Scientist: The target is a PEP-CTERM protein-sorting domain-containing protein from Burkholderiales.
Target sequence: MKFLKTTFAGVALLACMAGVQATPINVGGVVWDPDYVAPGGAETDFIAEHQFTQWFGSTNYAKGTVNYGDAAGIGSVLSTVDGVSPGATGFVLQGVGRLGRINDNASNIGSGFGAAGSFCPGCEVTFGFGGIGLNKNNTFDLTNAWVTLYVDTSTLYTSPPAGQVGADKALDGTVWLDAKFNSLAFTSGNVASGFTAADLQVIGGLAAGNFDPNLLKFNSSAFFNPNAKYSSGGNGSITGNTIPEPSSLALIGLSLVGLGFARRKANKA
Starting nanobody, numbered sequentially: QVQLVESGGGLVQAGGSLRLSCAASGFKRPPFFQYWYRQAPGKEREWVAAIYWSSGDTEYADSVKGRFTISRDNAKNTVYLQMNSLKPEDTAVYYCYVNQAGQYWGQGTQVTVSA

This is the structural model for those sequences.
Amino acid sequence: MKFLKTTFAGVALLACMAGVQATPINVGGVVWDPDYVAPGGAETDFIAEHQFTQWFGSTNYAKGTVNYGDAAGIGSVLSTVDGVSPGATGFVLQGVGRLGRINDNASNIGSGFGAAGSFCPGCEVTFGFGGIGLNKNNTFDLTNAWVTLYVDTSTLYTSPPAGQVGADKALDGTVWLDAKFNSLAFTSGNVASGFTAADLQVIGGLAAGNFDPNLLKFNSSAFFNPNAKYSSGGNGSITGNTIPEPSSLALIGLSLVGLGFARRKANKA
Amino acid sequence: QVQLVESGGGLVQAGGSLRLSCAASGFKRPPFFQYWYRQAPGKEREWVAAIYWSSGDTEYADSVKGRFTISRDNAKNTVYLQMNSLKPEDTAVYYCYVNQAGQYWGQGTQVTVSA
Repeated sequence: MKFLKTTFAGVALLACMAGVQATPINVGGVVWDPDYVAPGGAETDFIAEHQFTQWFGSTNYAKGTVNYGDAAGIGSVLSTVDGVSPGATGFVLQGVGRLGRINDNASNIGSGFGAAGSFCPGCEVTFGFGGIGLNKNNTFDLTNAWVTLYVDTSTLYTSPPAGQVGADKALDGTVWLDAKFNSLAFTSGNVASGFTAADLQVIGGLAAGNFDPNLLKFNSSAFFNPNAKYSSGGNGSITGNTIPEPSSLALIGLSLVGLGFARRKANKA
Repeated sequence: QVQLVESGGGLVQAGGSLRLSCAASGFKRPPFFQYWYRQAPGKEREWVAAIYWSSGDTEYADSVKGRFTISRDNAKNTVYLQMNSLKPEDTAVYYCYVNQAGQYWGQGTQVTVSA
């Protein structure tokens, strides 16, 4: 046993309590610092900046799929939204994107998979969303809504996507985080030039156990040129709180409990 | 404290040019995406241009493409909007914008283009 004496146990305890800093988390090749302090006062330790392309189609497609060719011109979509009437417009929001940075670590957007030392060395993180029904009163029907993040080592996504084949490259990786929408609303603007905020709930993926499932947020903005089918300038952030590496903290906690039993019960742990 | 401060607005005749600046401070690292928006009286705020930190790639609204150029000086942590061939319909308050765990706007700078 490494520490059988109070002095050695006291030093190990102080090192655990004072110096326990989670190593960078690596989940499926995606790497970030769980102790990150966001600039601007947000109290999250995971901030991913993203870019995306979105469009409104006429059909709900299966979770994890999009139809790039089903895009309606934004003028037609706008004409169905009066801000007051109940009921569906018949339009369904969908889109694809890529993460460009997690915390302070960027990837090689547009030139390849992430470099050594990036948030995704030899990989990229992409995402898709869909099933988001647009109502006439400028709200969303989230009954079929989905959002999924993927980690991909083989098929590079390029923004904006080149047709359906390009869009599918955002969706063909391994599911890294899967989430459902608890809410989605405009914070300002409209469907043609708008800002949205979404509260998400983590429901699956490789990283599901590494996030507080109820604190994931997806904020975005997008713009459509007149008569465009696809957005331009799609941007935003995904934020959340990391659950520290449980095995490291549990192992340290078990060690402290074990030392307490050997001598007397520890009051810290 | 995150701050975005625009400058360089003013009155200019149609066909003229202006260069807007947006100085960013309080970010731990330069924002990954930086944007210009504008708002004319009685209209919704509209996106104008974007620049991406790592690639330097740029994107423009159709109404300004070919006339406006967004650029960045990393040493000064400043984003510029060079506006050429200005038209009366370019008259607006121009805003610098960043979304990094929140929506951050500058105070805006007025651009007025006389016929």
All structures and outcomes here are computed rather than measured.

Say we change the binder's Ser54 to Asp and Gln100 to Arg. Ser54 grazes target Ser107, and Gln100 packs against target Glu49. Gain, loss, or no real change?

Colleague: A large predicted gain, making this the baseline. Asp54 forms a salt bridge with target Arg101. Arg100 forms one with target Glu49 and hydrogen-bonds to Tyr36 and the Asn103 backbone. Matching these charges probably outweighs placing Arg100 near the target's positive Arg101.

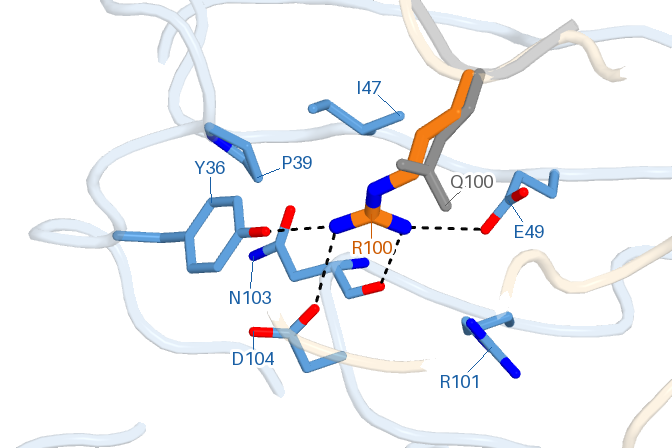
Gln100 to Arg near target Glu49 and Arg101, with the old side chain gray, the new one orange and target residues blue. Here and below, any dashes link polar atoms that lie close in one sampled model; the text counts only contacts that most of the models share.

Scientist: Next come Phe33 to Tyr, Tyr52 to Asn and Ala101 to Gly. Phe33 contacts target Asn235, Tyr52 contacts target Gln51, and Ala101 skims target Ile47, Ser237 and Thr239. Does predicted binding go down?

Colleague: No, it is predicted to rise, and all three replacements carry forward. Tyr33 takes over against Gln51, while Asn52 has no stable partner. Gly101 hydrogen-bonds through its backbone to Ser237, perhaps helped by glycine's flexibility, though no replacement is isolated.

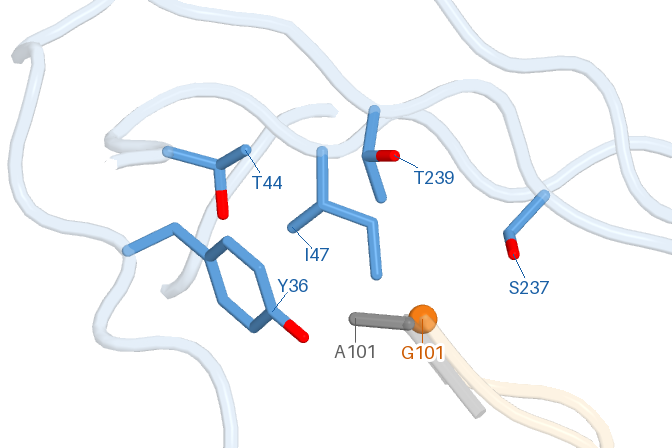
Ala101 to Gly near target Ile47, Ser237 and Thr239.

Scientist: What happens with Arg29 to Tyr and Tyr97 to Val? Arg29 lies against target Arg101 and Asp104, and Tyr97 against target Phe195.

Colleague: Predicted binding stays about level, so the baseline stands. Tyr29 keeps the Asp104 contact, while Val97 no longer reaches Phe195. Removing a positive charge beside Arg101 may offset that loss, or both effects may be small.

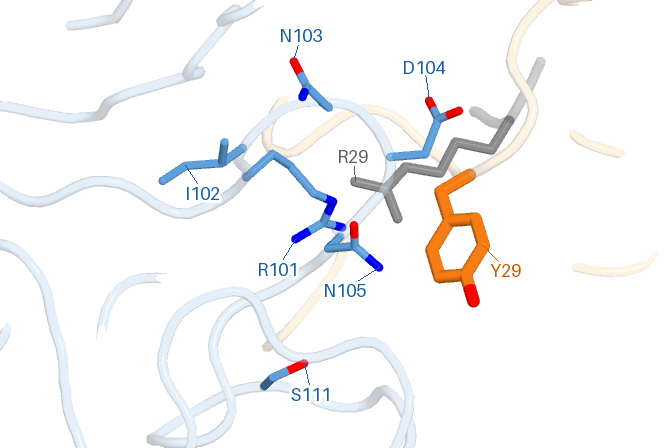
Arg29 to Tyr near target Arg101 and Asp104.

Scientist: Take Tyr97 to Asp, again at the residue against target Phe195, with Tyr104 to Arg, where the tyrosine brushes target Pro39. Is that better than the baseline?

Colleague: No, it is predicted to be far poorer. Neither new residue holds a contact, the binder shifts, and binder Asp62 leaves target Asn225. Valine also loses Phe195 without such a fall, so a charge beside that nonpolar ring may be the trouble, although Arg104 could contribute.

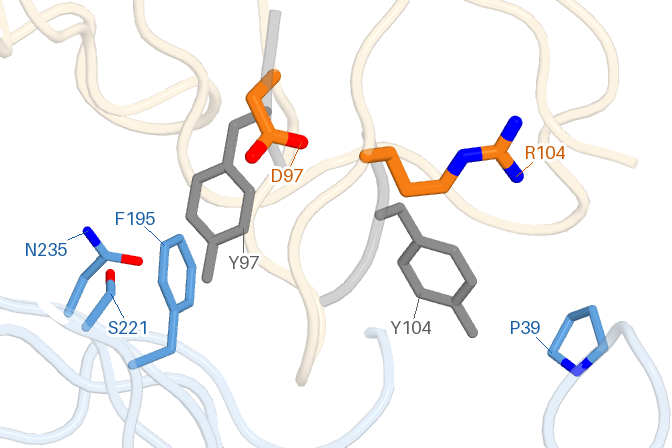
Tyr97 to Asp and Tyr104 to Arg, with target Phe195 and Pro39.

Scientist: Does Arg29 to Tyr with Asn99 to Leu improve or spoil modelled binding? Arg29 still touches target Arg101 and Asp104, while Asn99 rests on target Gly236 and hydrogen-bonds to Ser237.

Colleague: It is predicted to spoil it. Tyr29 again contacts Asp104. Leu99 fits against target Asn219, Ser220 and Gly236, but its side chain cannot hydrogen-bond, which probably matters on such a polar patch.

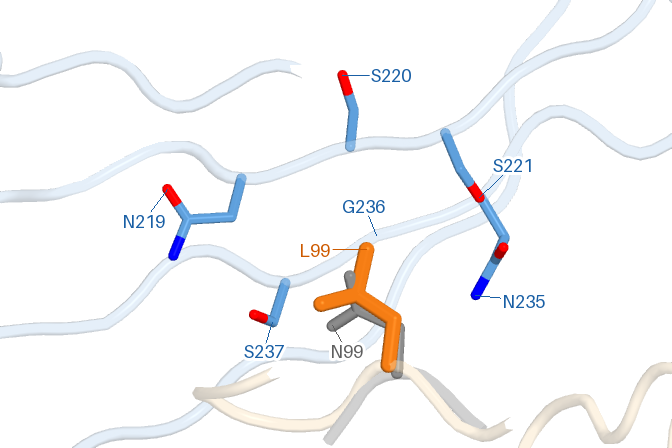
Asn99 to Leu near target Asn219, Gly236 and Ser237.

Scientist: Would Asn52 to Tyr, Asn99 to Leu and Arg100 to Leu be expected to raise or lower predicted binding? Asn52 has no regular partner, Asn99 bonds to target Ser237, and Arg100 forms salt bridges with target Glu49 and Asp104.

Colleague: Lower it greatly, the predictions say. Tyr52 only grazes the target, Leu99 meets target Glu49 and Gly236, and Leu100 meets target Pro39. Binder Phe32 also loses its backbone bond to Glu49. Greasy contacts seem a poor trade for those polar bonds.

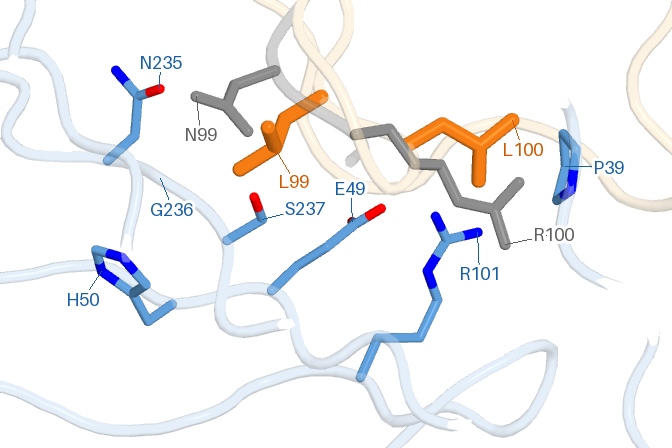
Arg100 to Leu and Asn99 to Leu near target Pro39, Glu49 and Ser237.

Scientist: Say we change Lys28 to Tyr and Phe32 to Tyr. Lys28 touches target Asp104. Phe32 covers target Glu49, His50, Gly100 and Arg101, with a backbone bond to Glu49. Gain or loss?

Colleague: A predicted gain, giving a new baseline. Tyr28 packs against target Pro39 and Asp104, adding a backbone bond to the latter. Tyr32 keeps its backbone bond and trades Arg101 for target Gln51. Binder Tyr37 gains hydrogen bonds to target Ser221 and Asn235, while binder Tyr35 loses its bond to Asn235. The extra packing and bonding may both help.

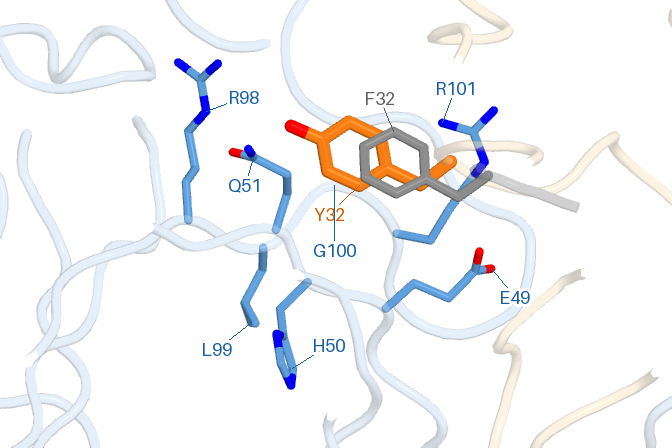
Phe32 to Tyr near target Glu49, His50 and Gln51.

Scientist: Now just Asn99 to Leu and Arg100 to Leu. Asn99 here bonds to target Asn219 and Ser237, and Arg100 pairs with target Glu49 and Asp104. Does computed binding drop?

Colleague: Yes, sharply in the model. Leu99 sits against Glu49 and target Gly236, and Leu100 hardly reaches Glu49. The hydrogen bonds and salt bridges disappear, so this pair looks damaging even without Tyr52.

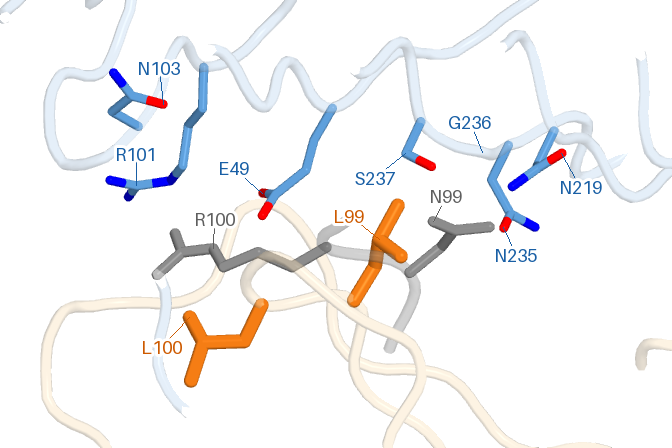
Asn99 to Leu and Arg100 to Leu near target Glu49, Asn219 and Ser237.

Scientist: What happens with Phe27 to Gln, Glu59 to Ala and Arg100 to Gln? Phe27 brushes target Asp104, Glu59 contacts target Ser232 and bonds to the Gly233 backbone, and Arg100 holds its two salt bridges.

Colleague: Predicted binding decreases greatly. Gln27 and Ala59 make no lasting contact, and Gln100 only skims the surface around target Glu49. Polarity without charge seems insufficient at position 100, though losing Glu59's bond may also count.

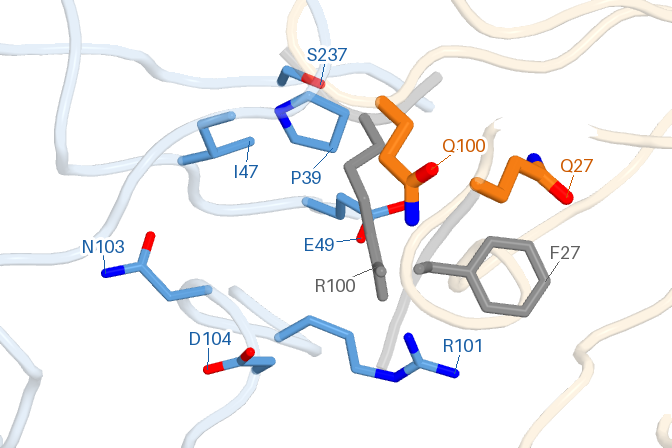
Arg100 to Gln and Phe27 to Gln near target Glu49 and Asp104.

Scientist: Is the variant with Tyr28 to Thr and Arg29 to Tyr expected to be a better binder? Tyr28 lies against target Pro39 and Asp104, Arg29 against target Arg101 and Asp104, and both bond to Asp104.

Colleague: It is predicted to be on par, so the baseline stays. Thr28 loses touch, but Tyr29 packs against target Asn103 and Asp104 and hydrogen-bonds to Tyr36 and the Asn103 backbone. One tyrosine may be standing in for the other.

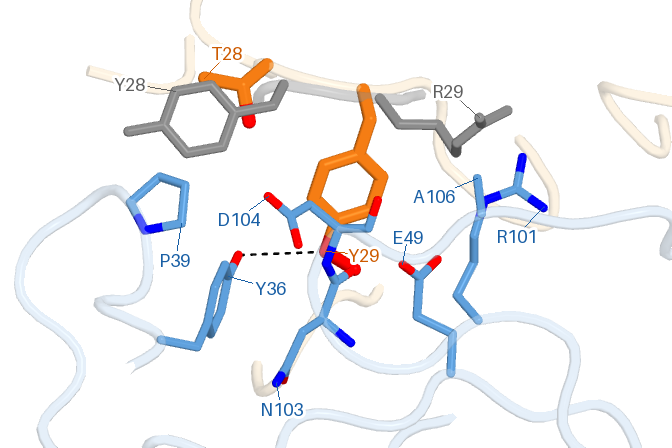
Arg29 to Tyr and Tyr28 to Thr near target Tyr36, Pro39 and Asp104.

Scientist: Does Tyr28 to Thr help or hurt alongside Asn99 to Leu? That removes the ring against target Pro39 and the amide bonding to target Asn219 and Ser237.

Colleague: The pair is predicted to hurt. Thr28 keeps only faint contact, and Leu99 packs against target Asn219, Ser220 and Gly236 without those bonds. Binder Tyr37 loses its hydrogen bonds too. Leu99 is again suspect, but Thr28 has no Tyr29 to cover for it here.

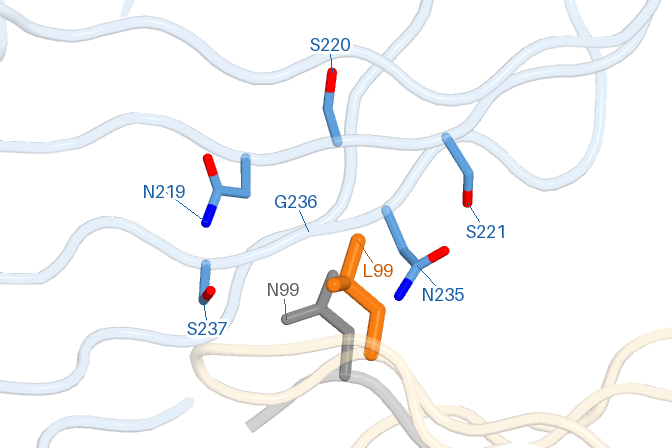
Asn99 to Leu beside target Asn219, Ser220 and Ser237.

Scientist: Would Tyr32 to Phe and Arg100 to Val raise or lower predicted binding? Tyr32 spans target Glu49, His50, Gln51 and Gly100, and Arg100 bridges target Glu49 and Asp104.

Colleague: Lower it, according to the model. Phe32 keeps the backbone bond and most of the packing. Val100 touches Glu49 but cannot pair with its charge, making the lost salt bridges the likelier cause.

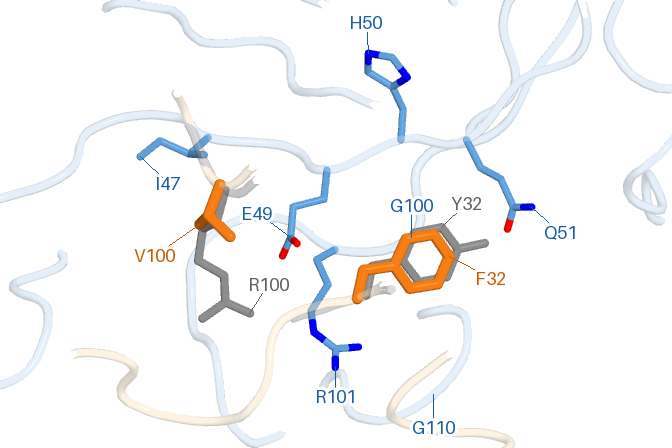
Tyr32 to Phe and Arg100 to Val near target Glu49, Gln51 and Arg101.

Scientist: Say we introduce Tyr28 to Gln, Pro31 to Asn and Tyr35 to Phe. Tyr28 touches target Pro39 and Asp104, Pro31's backbone bonds to target Arg101, and Tyr35 rests on target Asn235. Gain or loss?

Colleague: A predicted loss. Asn31 and Phe35 preserve those contacts, but Gln28 gives up Pro39 and the backbone bond to Asp104. Binder Tyr37's hydrogen bonds also vanish. Either loss could matter, as could a floppier loop without proline.

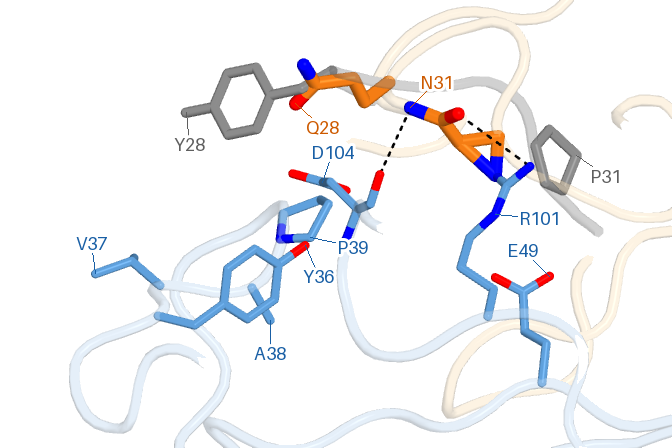
Tyr28 to Gln and Pro31 to Asn near target Pro39, Arg101 and Asp104.

Scientist: Consider Pro31 to Arg, Tyr32 to Gln and Asn99 to Tyr. The original residues bond to target Arg101, Glu49, and Asn219 with Ser237, respectively. Is binding expected to go down?

Colleague: Yes, it is predicted to fall steeply. No reliable bound arrangement emerges, so contacts cannot explain the result. Charge repulsion near Arg101, the missing ring at 32 and crowding at 99 are only guesses.

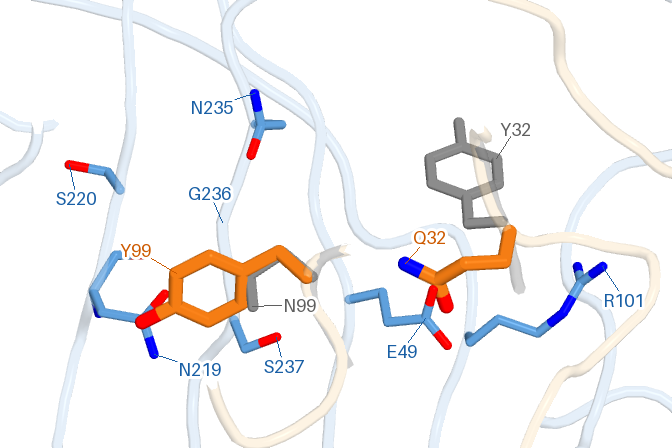
Asn99 to Tyr and Tyr32 to Gln, overlaid on the earlier design's pose near target Glu49, Asn219 and Ser237.

Scientist: Which design comes out best overall?

Colleague: The baseline carrying Tyr28, Tyr32, Tyr33, Asn52, Asp54, Arg100 and Gly101. It is predicted to bind far better than the start, with a confidently modelled interface.
Final sequence: QVQLVESGGGLVQAGGSLRLSCAASGFYRPPYYQYWYRQAPGKEREWVAAINWDSGDTEYADSVKGRFTISRDNAKNTVYLQMNSLKPEDTAVYYCYVNRGGQYWGQGTQVTVSA

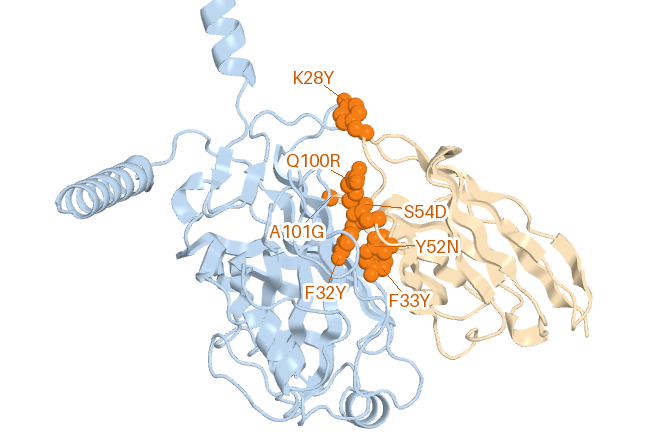
The final complex, with the target pale blue, the binder pale orange and side chains that differ from the start as orange spheres.

Scientist: So what does this target want from a binder?

Colleague: The predictions favor matched charges: binder Arg100 between target Glu49 and Asp104, and binder Asp54 facing target Arg101. They also favor Asn99 and the Gly101 backbone bonding around target Ser237, an aromatic residue at 32 along the target's Glu49 strand, and tyrosine at 28 or 29 beside target Asp104. Binder Tyr37, Tyr97 and Trp105 cover target Phe195, and Trp47 meets target Phe223, though of those four only Tyr97 is varied.

They argue against an uncharged residue at 100, leucine at 99 and, more tentatively, aspartate at 97. Since every variant combines replacements, these preferences are inferred from recurring patterns and contacts.